Target, a SIMPL domain-containing protein from Bacillaceae: MRYDESSSPTMIVEGKATVTTAPDQAVITIGIVSEAKQVIDAQQQNSSVSNQIIQALNKSGIPSNDIKTKQYSIRPVYQYTEGKSILTGYEVRHLLEVQVNQLQQIGTILTITTENGANIIEDITFKTSTPHAAYRKALQLATLDAVGKAKELAKTLHVQLNQTPMKLVERSAHIQSRPMEKMVLSASTESVPIEPGELTFSAAVEATFTYTTF

Starting design, a 91-residue minibinder: NRKEKRRELFKQMRKIILAFIFMLENEKRKNPGLSPAELREKMQEEIKDFSKFAKKFAKMQIKRLDLEEERDELLEELAEMLEDYLEEFFR

The site spans a helical face of the target (Leu103 to Glu115), neighbouring strand residues (Asn119 to Phe126), a helix around Met180 and a loop around Pro196. The binder engages it mainly through helices 1 and 2. All structures and effects here come from computational prediction, and binding has not been measured. Each mutant is made from and compared with the baseline, the best design so far.

## Mutant 1

Lys56→Arg is predicted to be tolerated. Either side chain forms a salt bridge from helix 2 to target Glu115, so the swap preserves the chemistry. Lys56 stays.

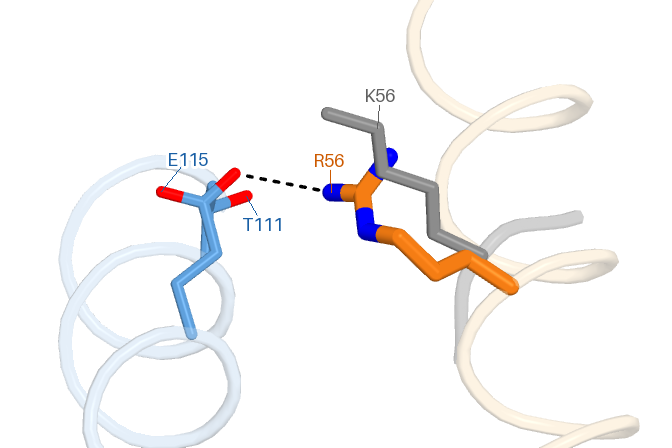
Lys56→Arg beside target Thr111 and Glu115, with the old side chain gray, the new one orange and target residues blue. Throughout, dashed lines are the polar contacts of just the one model drawn; the description keeps to bonds found in a majority of the models.

## Mutant 2

Tyr85→Val leaves predicted binding about the same. On helix 3, tyrosine rests against target Pro193, while valine meets Ile194. This loop apparently does not need an aromatic partner here, and the baseline is unchanged.

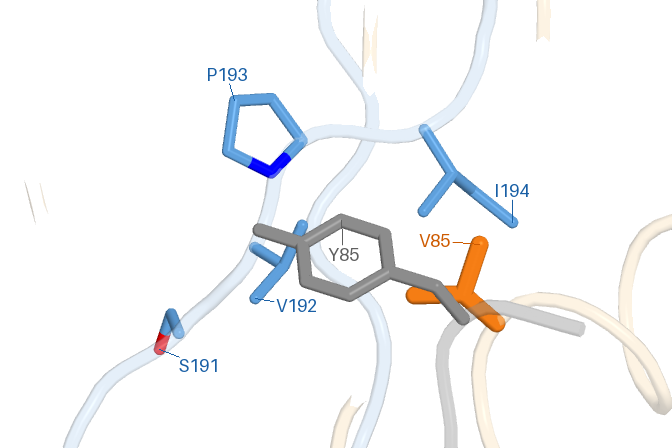
Tyr85→Val near target Ser191, Val192, Pro193 and Ile194.

## Mutant 3

Gln12→Asp, Phe22→Asn and Asn26→Trp together underperform badly in silico and are dropped. In the baseline, these helix 1 residues touch target Ile120 and Ile121, Phe126 and Pro196, and Leu103, respectively. The mutant cannot be placed reliably on the target, so its contacts offer no explanation.

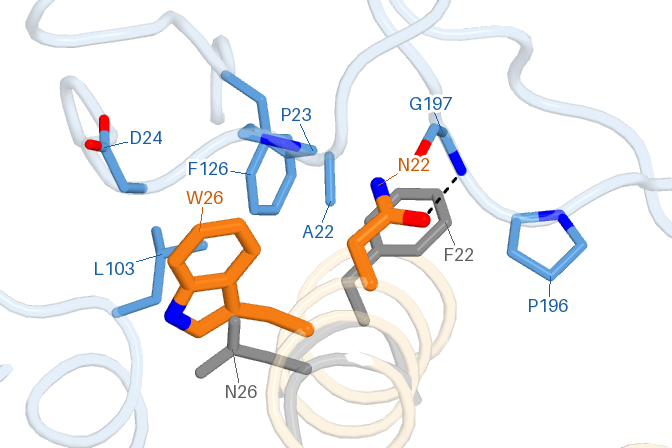
Phe22→Asn and Asn26→Trp with target residues including Leu103, Phe126 and Pro196.

## Mutant 4

Glu88→Tyr makes no appreciable difference in silico. Glutamate on helix 3 only grazes target Pro193, whereas tyrosine lies against it. Aromatic rings often pair well with proline, but this contact brings no evident gain and is not kept.

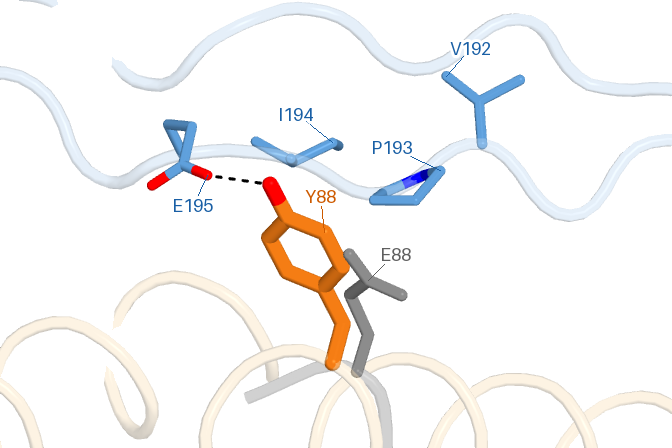
Glu88→Tyr beside the target loop from Val192 to Glu195.

## Mutant 5

Glu25→Gln, Phe57→Tyr and Ala58→Gly are jointly predicted to improve binding, and all enter the baseline. Tyr57 on helix 2 keeps phenylalanine's contacts with target Thr114 and Ile121, adds Ile120 and hydrogen-bonds to the Ile121 backbone. Gln25 sits more loosely against target Pro196 than glutamate does, and position 58 has no persistent contact either way.

Elsewhere, binder Ile16 gains target Ile121 and Ala19 gains target Phe126, while Gln12 loses its hold on the strand. The tyrosine hydroxyl is a plausible source of the gain, but its effect is not isolated.

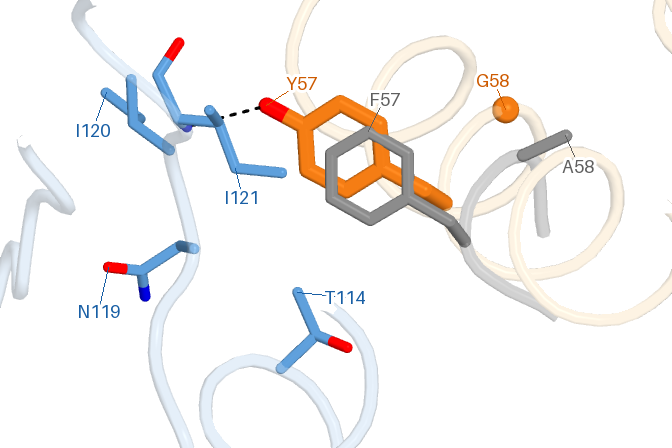
Phe57→Tyr and Ala58→Gly near target Thr114, Asn119, Ile120 and Ile121.

## Mutant 6

With Phe22→Asp, Glu27→Gln and Tyr57→Phe, predicted binding is weaker, and the baseline stands. Asp22 still meets target Phe126, but brings a charge into nonpolar surroundings. Phe57 cannot hydrogen-bond to the backbone of target Ile121, and position 27 only brushes target Gln104 in either form. The new charge, the missing hydroxyl or both could be responsible.

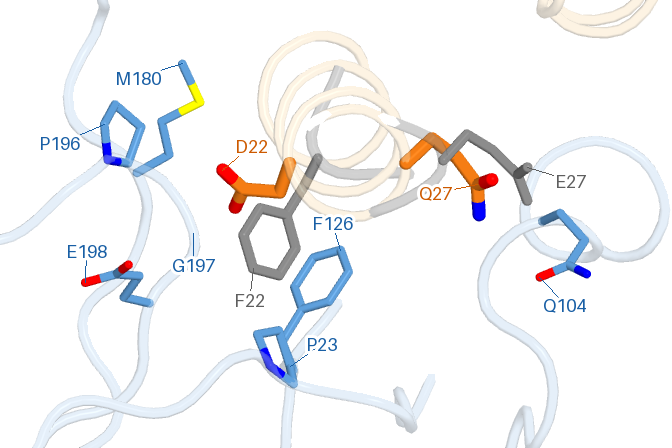
Phe22→Asp and Glu27→Gln with target residues including Gln104, Phe126 and Met180.

## Mutant 7

The combination Lys15→Arg, Ile16→Asp and Tyr85→Phe is inferior by the score and is discarded. Arg15 leans on target Met180 and lacks lysine's hydrogen bond to the Glu122 backbone. Asp16 largely gives up isoleucine's hydrophobic contact with target Ile121, and Phe85 loosens from target Ile194. Since position 85 accepts valine, the helix 1 mutations are the likelier causes.

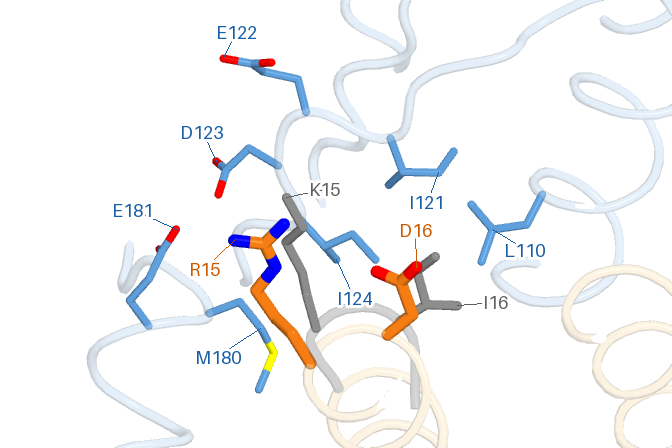
Lys15→Arg and Ile16→Asp with target residues including Ile121, Glu122 and Met180.

## Mutant 8

Phe53→Tyr is predicted to impair binding severely, so Phe53 stays. Its ring on helix 2 nestles among target Leu110, Thr114 and Ile121. Tyrosine hydrogen-bonds to target Thr114 and touches Thr111 but leaves Ile121, while binder Ala19 loses target Phe126. The hydroxyl probably disturbs a snug nonpolar fit, at a cost the new bond cannot repay.

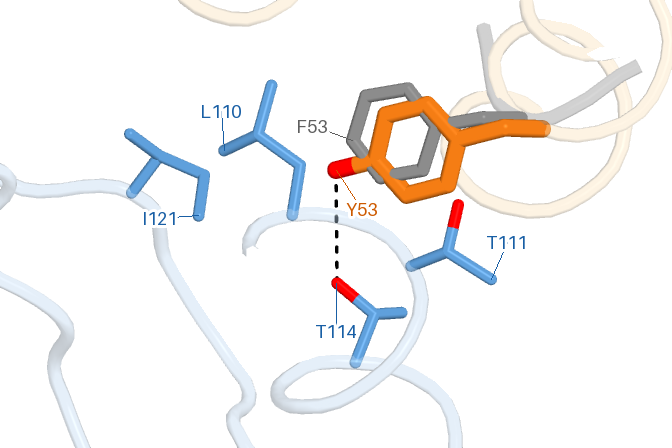
Phe53→Tyr among target Leu110, Thr111, Thr114 and Ile121.

## Mutant 9

Lys15→Met outperforms the baseline in silico and replaces it. Lysine's hydrogen bond to the backbone of target Glu122 gives way to methionine lying along Ile121, Glu122, Asp123 and Met180. Binder Gln12 also regains its hydrogen bond to the target Ile121 backbone, and Arg14 reaches target Val184. Despite the acidic residues nearby, a flexible, uncharged chain seems to fit better than a positive one.

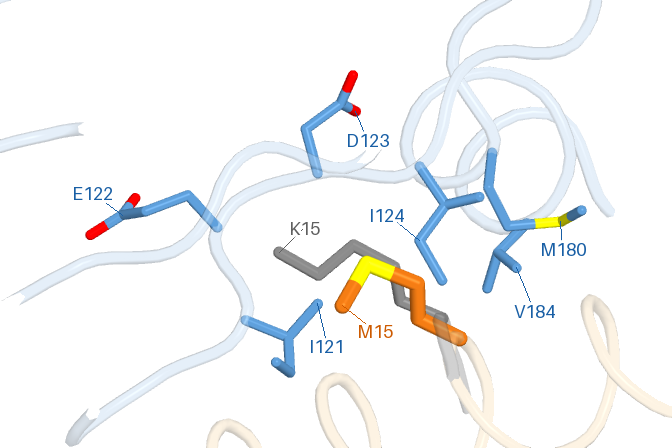
Lys15→Met beside target Ile121 to Ile124, Met180 and Val184.

## Mutant 10

Phe22→Val is predicted to be advantageous and is carried forward. Valine retains target Phe126 and Pro196 while giving up the ring's contacts with Pro23 and Gly197. Binder Arg14 now reaches target Leu185, and Arg29 hydrogen-bonds to the target Pro23 backbone. A compact hydrophobe may let helix 1 settle better. Size alone seems insufficient, since the mutants containing Asn22 or Asp22 underperform, albeit with other mutations present.

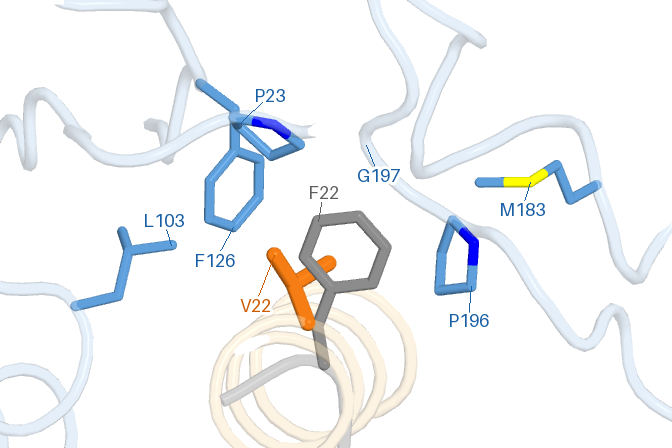
Phe22→Val with target residues including Pro23, Phe126 and Pro196.

## Mutant 11

Asn26→Asp is level with the baseline by the score and is not adopted. The similarly shaped side chains both touch target Leu103. Farther away, the contact of binder Arg14 with target Leu185 and the Lys56 salt bridge disappear without evident cost.

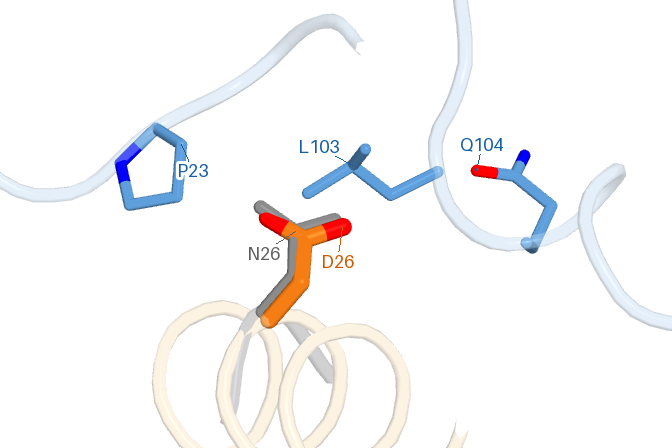
Asn26→Asp near target Pro23, Leu103 and Gln104.

## Mutant 12

Predicted binding is much weaker with Ile16→Tyr, and isoleucine stays. Tyrosine maintains the contact with target Ile121 and adds Leu110, but binder Ile21 loses target Pro196. The bulky ring may crowd the interface and shift helix 1, which would outweigh the added contact.

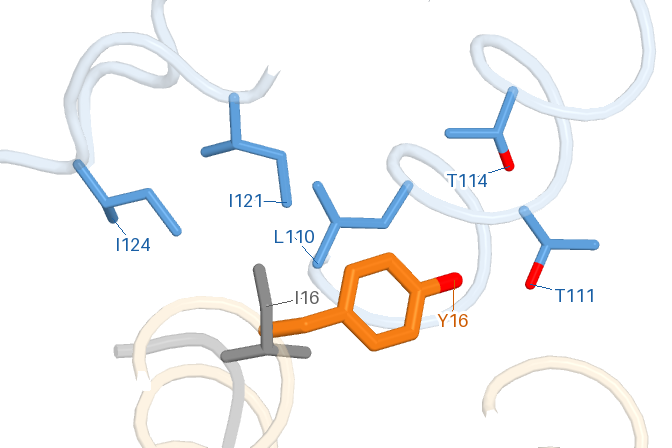
Ile16→Tyr among target Leu110, Thr111, Thr114, Ile121 and Ile124.

## Mutant 13

Ala19→Asn is predicted to be highly damaging and is rejected. Alanine on helix 1 sits against target Ile124, and asparagine also reaches Phe126. Meanwhile, binder Gln12 loses the strand and Met23 loses target Gln104. The amide is probably too large and too polar for this hydrophobic spot.

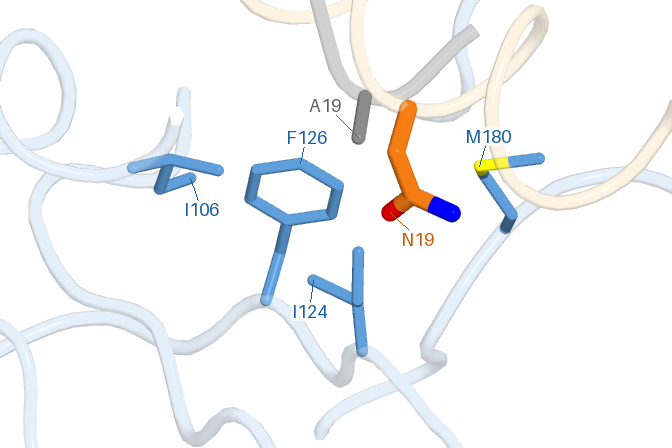
Ala19→Asn facing target Ile106, Ile124, Phe126 and Met180.

## Mutant 14

Gln12→Tyr, Ala19→Val and Arg64→Lys together are far inferior by the score, and none is kept. Tyr12 preserves the hydrogen bond to the backbone of target Ile121 but leaves Ile120, which Lys64 also only skims. Val19 touches target Ile106, Phe126 and Met180 as well as Ile124, while binder Met15 loses target Ile121 and Glu122. Crowding at position 19 would fit the asparagine result, though the other mutations may contribute.

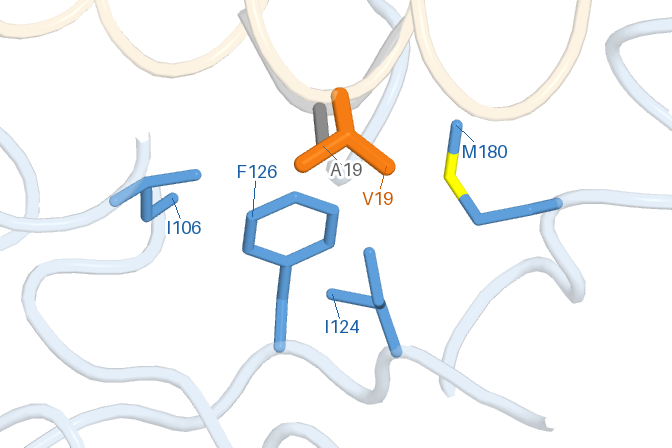
Ala19→Val facing target Ile106, Ile124, Phe126 and Met180.

## Mutant 15

Leu18→Ile neither outperforms nor underperforms in silico, so leucine remains. It rests on target Met180, whereas isoleucine makes only glancing contact there and with Glu181, Lys182 and Pro196. A close fit at this helix 1 position appears dispensable.

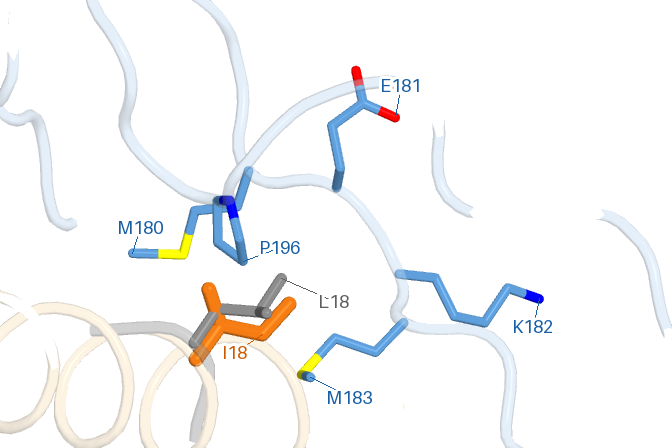
Leu18→Ile near target Met180 to Met183 and Pro196.

## Mutant 16

Tyr85→Glu is predicted to be tolerated, without displacing the baseline. Tyrosine here contacts target Val184 and Val192, while glutamate merely brushes Ile194. Binder Glu88 also loses target Val192, and the Lys56 salt bridge lapses. As with valine, the result suggests that position 85 contributes little.

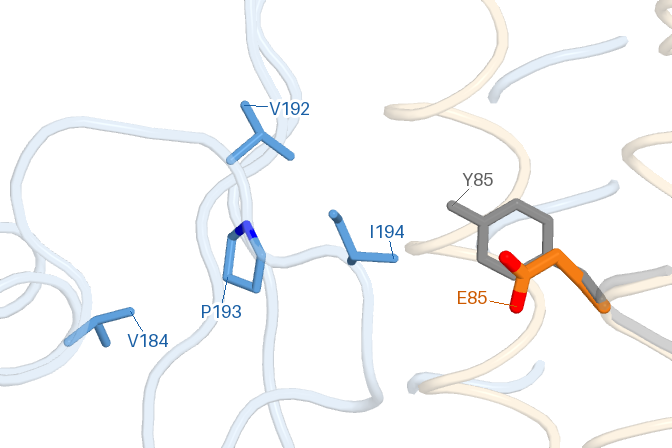
Tyr85→Glu near target Val184, Val192, Pro193 and Ile194.

## Final design

The best design overall is mutant 10: NRKEKRRELFKQMRMIILAFIVMLQNEKRKNPGLSPAELREKMQEEIKDFSKFAKKYGKMQIKRLDLEEERDELLEELAEMLEDYLEEFFR

It carries Lys15→Met, Phe22→Val, Glu25→Gln, Phe57→Tyr and Ala58→Gly. Its interface is modelled with confidence, and its predicted binding is much stronger than that of the starting design.

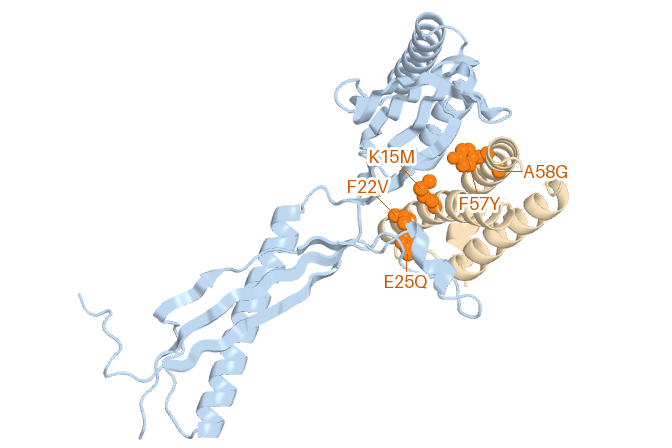
The final complex, with the target pale blue, the binder pale orange and side chains that differ from the start as orange spheres.

## What the target wants

The predictions favor closely fitted nonpolar side chains along helix 1: flexible Met15 against the target strand, Ile16 on target Ile121, tiny Ala19 on target Ile124, and compact Val22 against target Phe126 and Pro196. On helix 2, they favor Phe53 against target Leu110 and Thr114. Tyr57, which hydrogen-bonds to the target Ile121 backbone, also appears favored, though it is only tested alongside other mutations.

The models argue against a hydroxyl at binder position 53, a bulky ring at 16, a larger side chain at 19 and, less certainly, polar or charged residues at 16 and 22. Positions 18, 26, 56, 85 and 88 accept the single substitutions tried. Added contacts in the core are no guarantee of stronger predicted binding, which seems to depend more on matching size and polarity to each spot.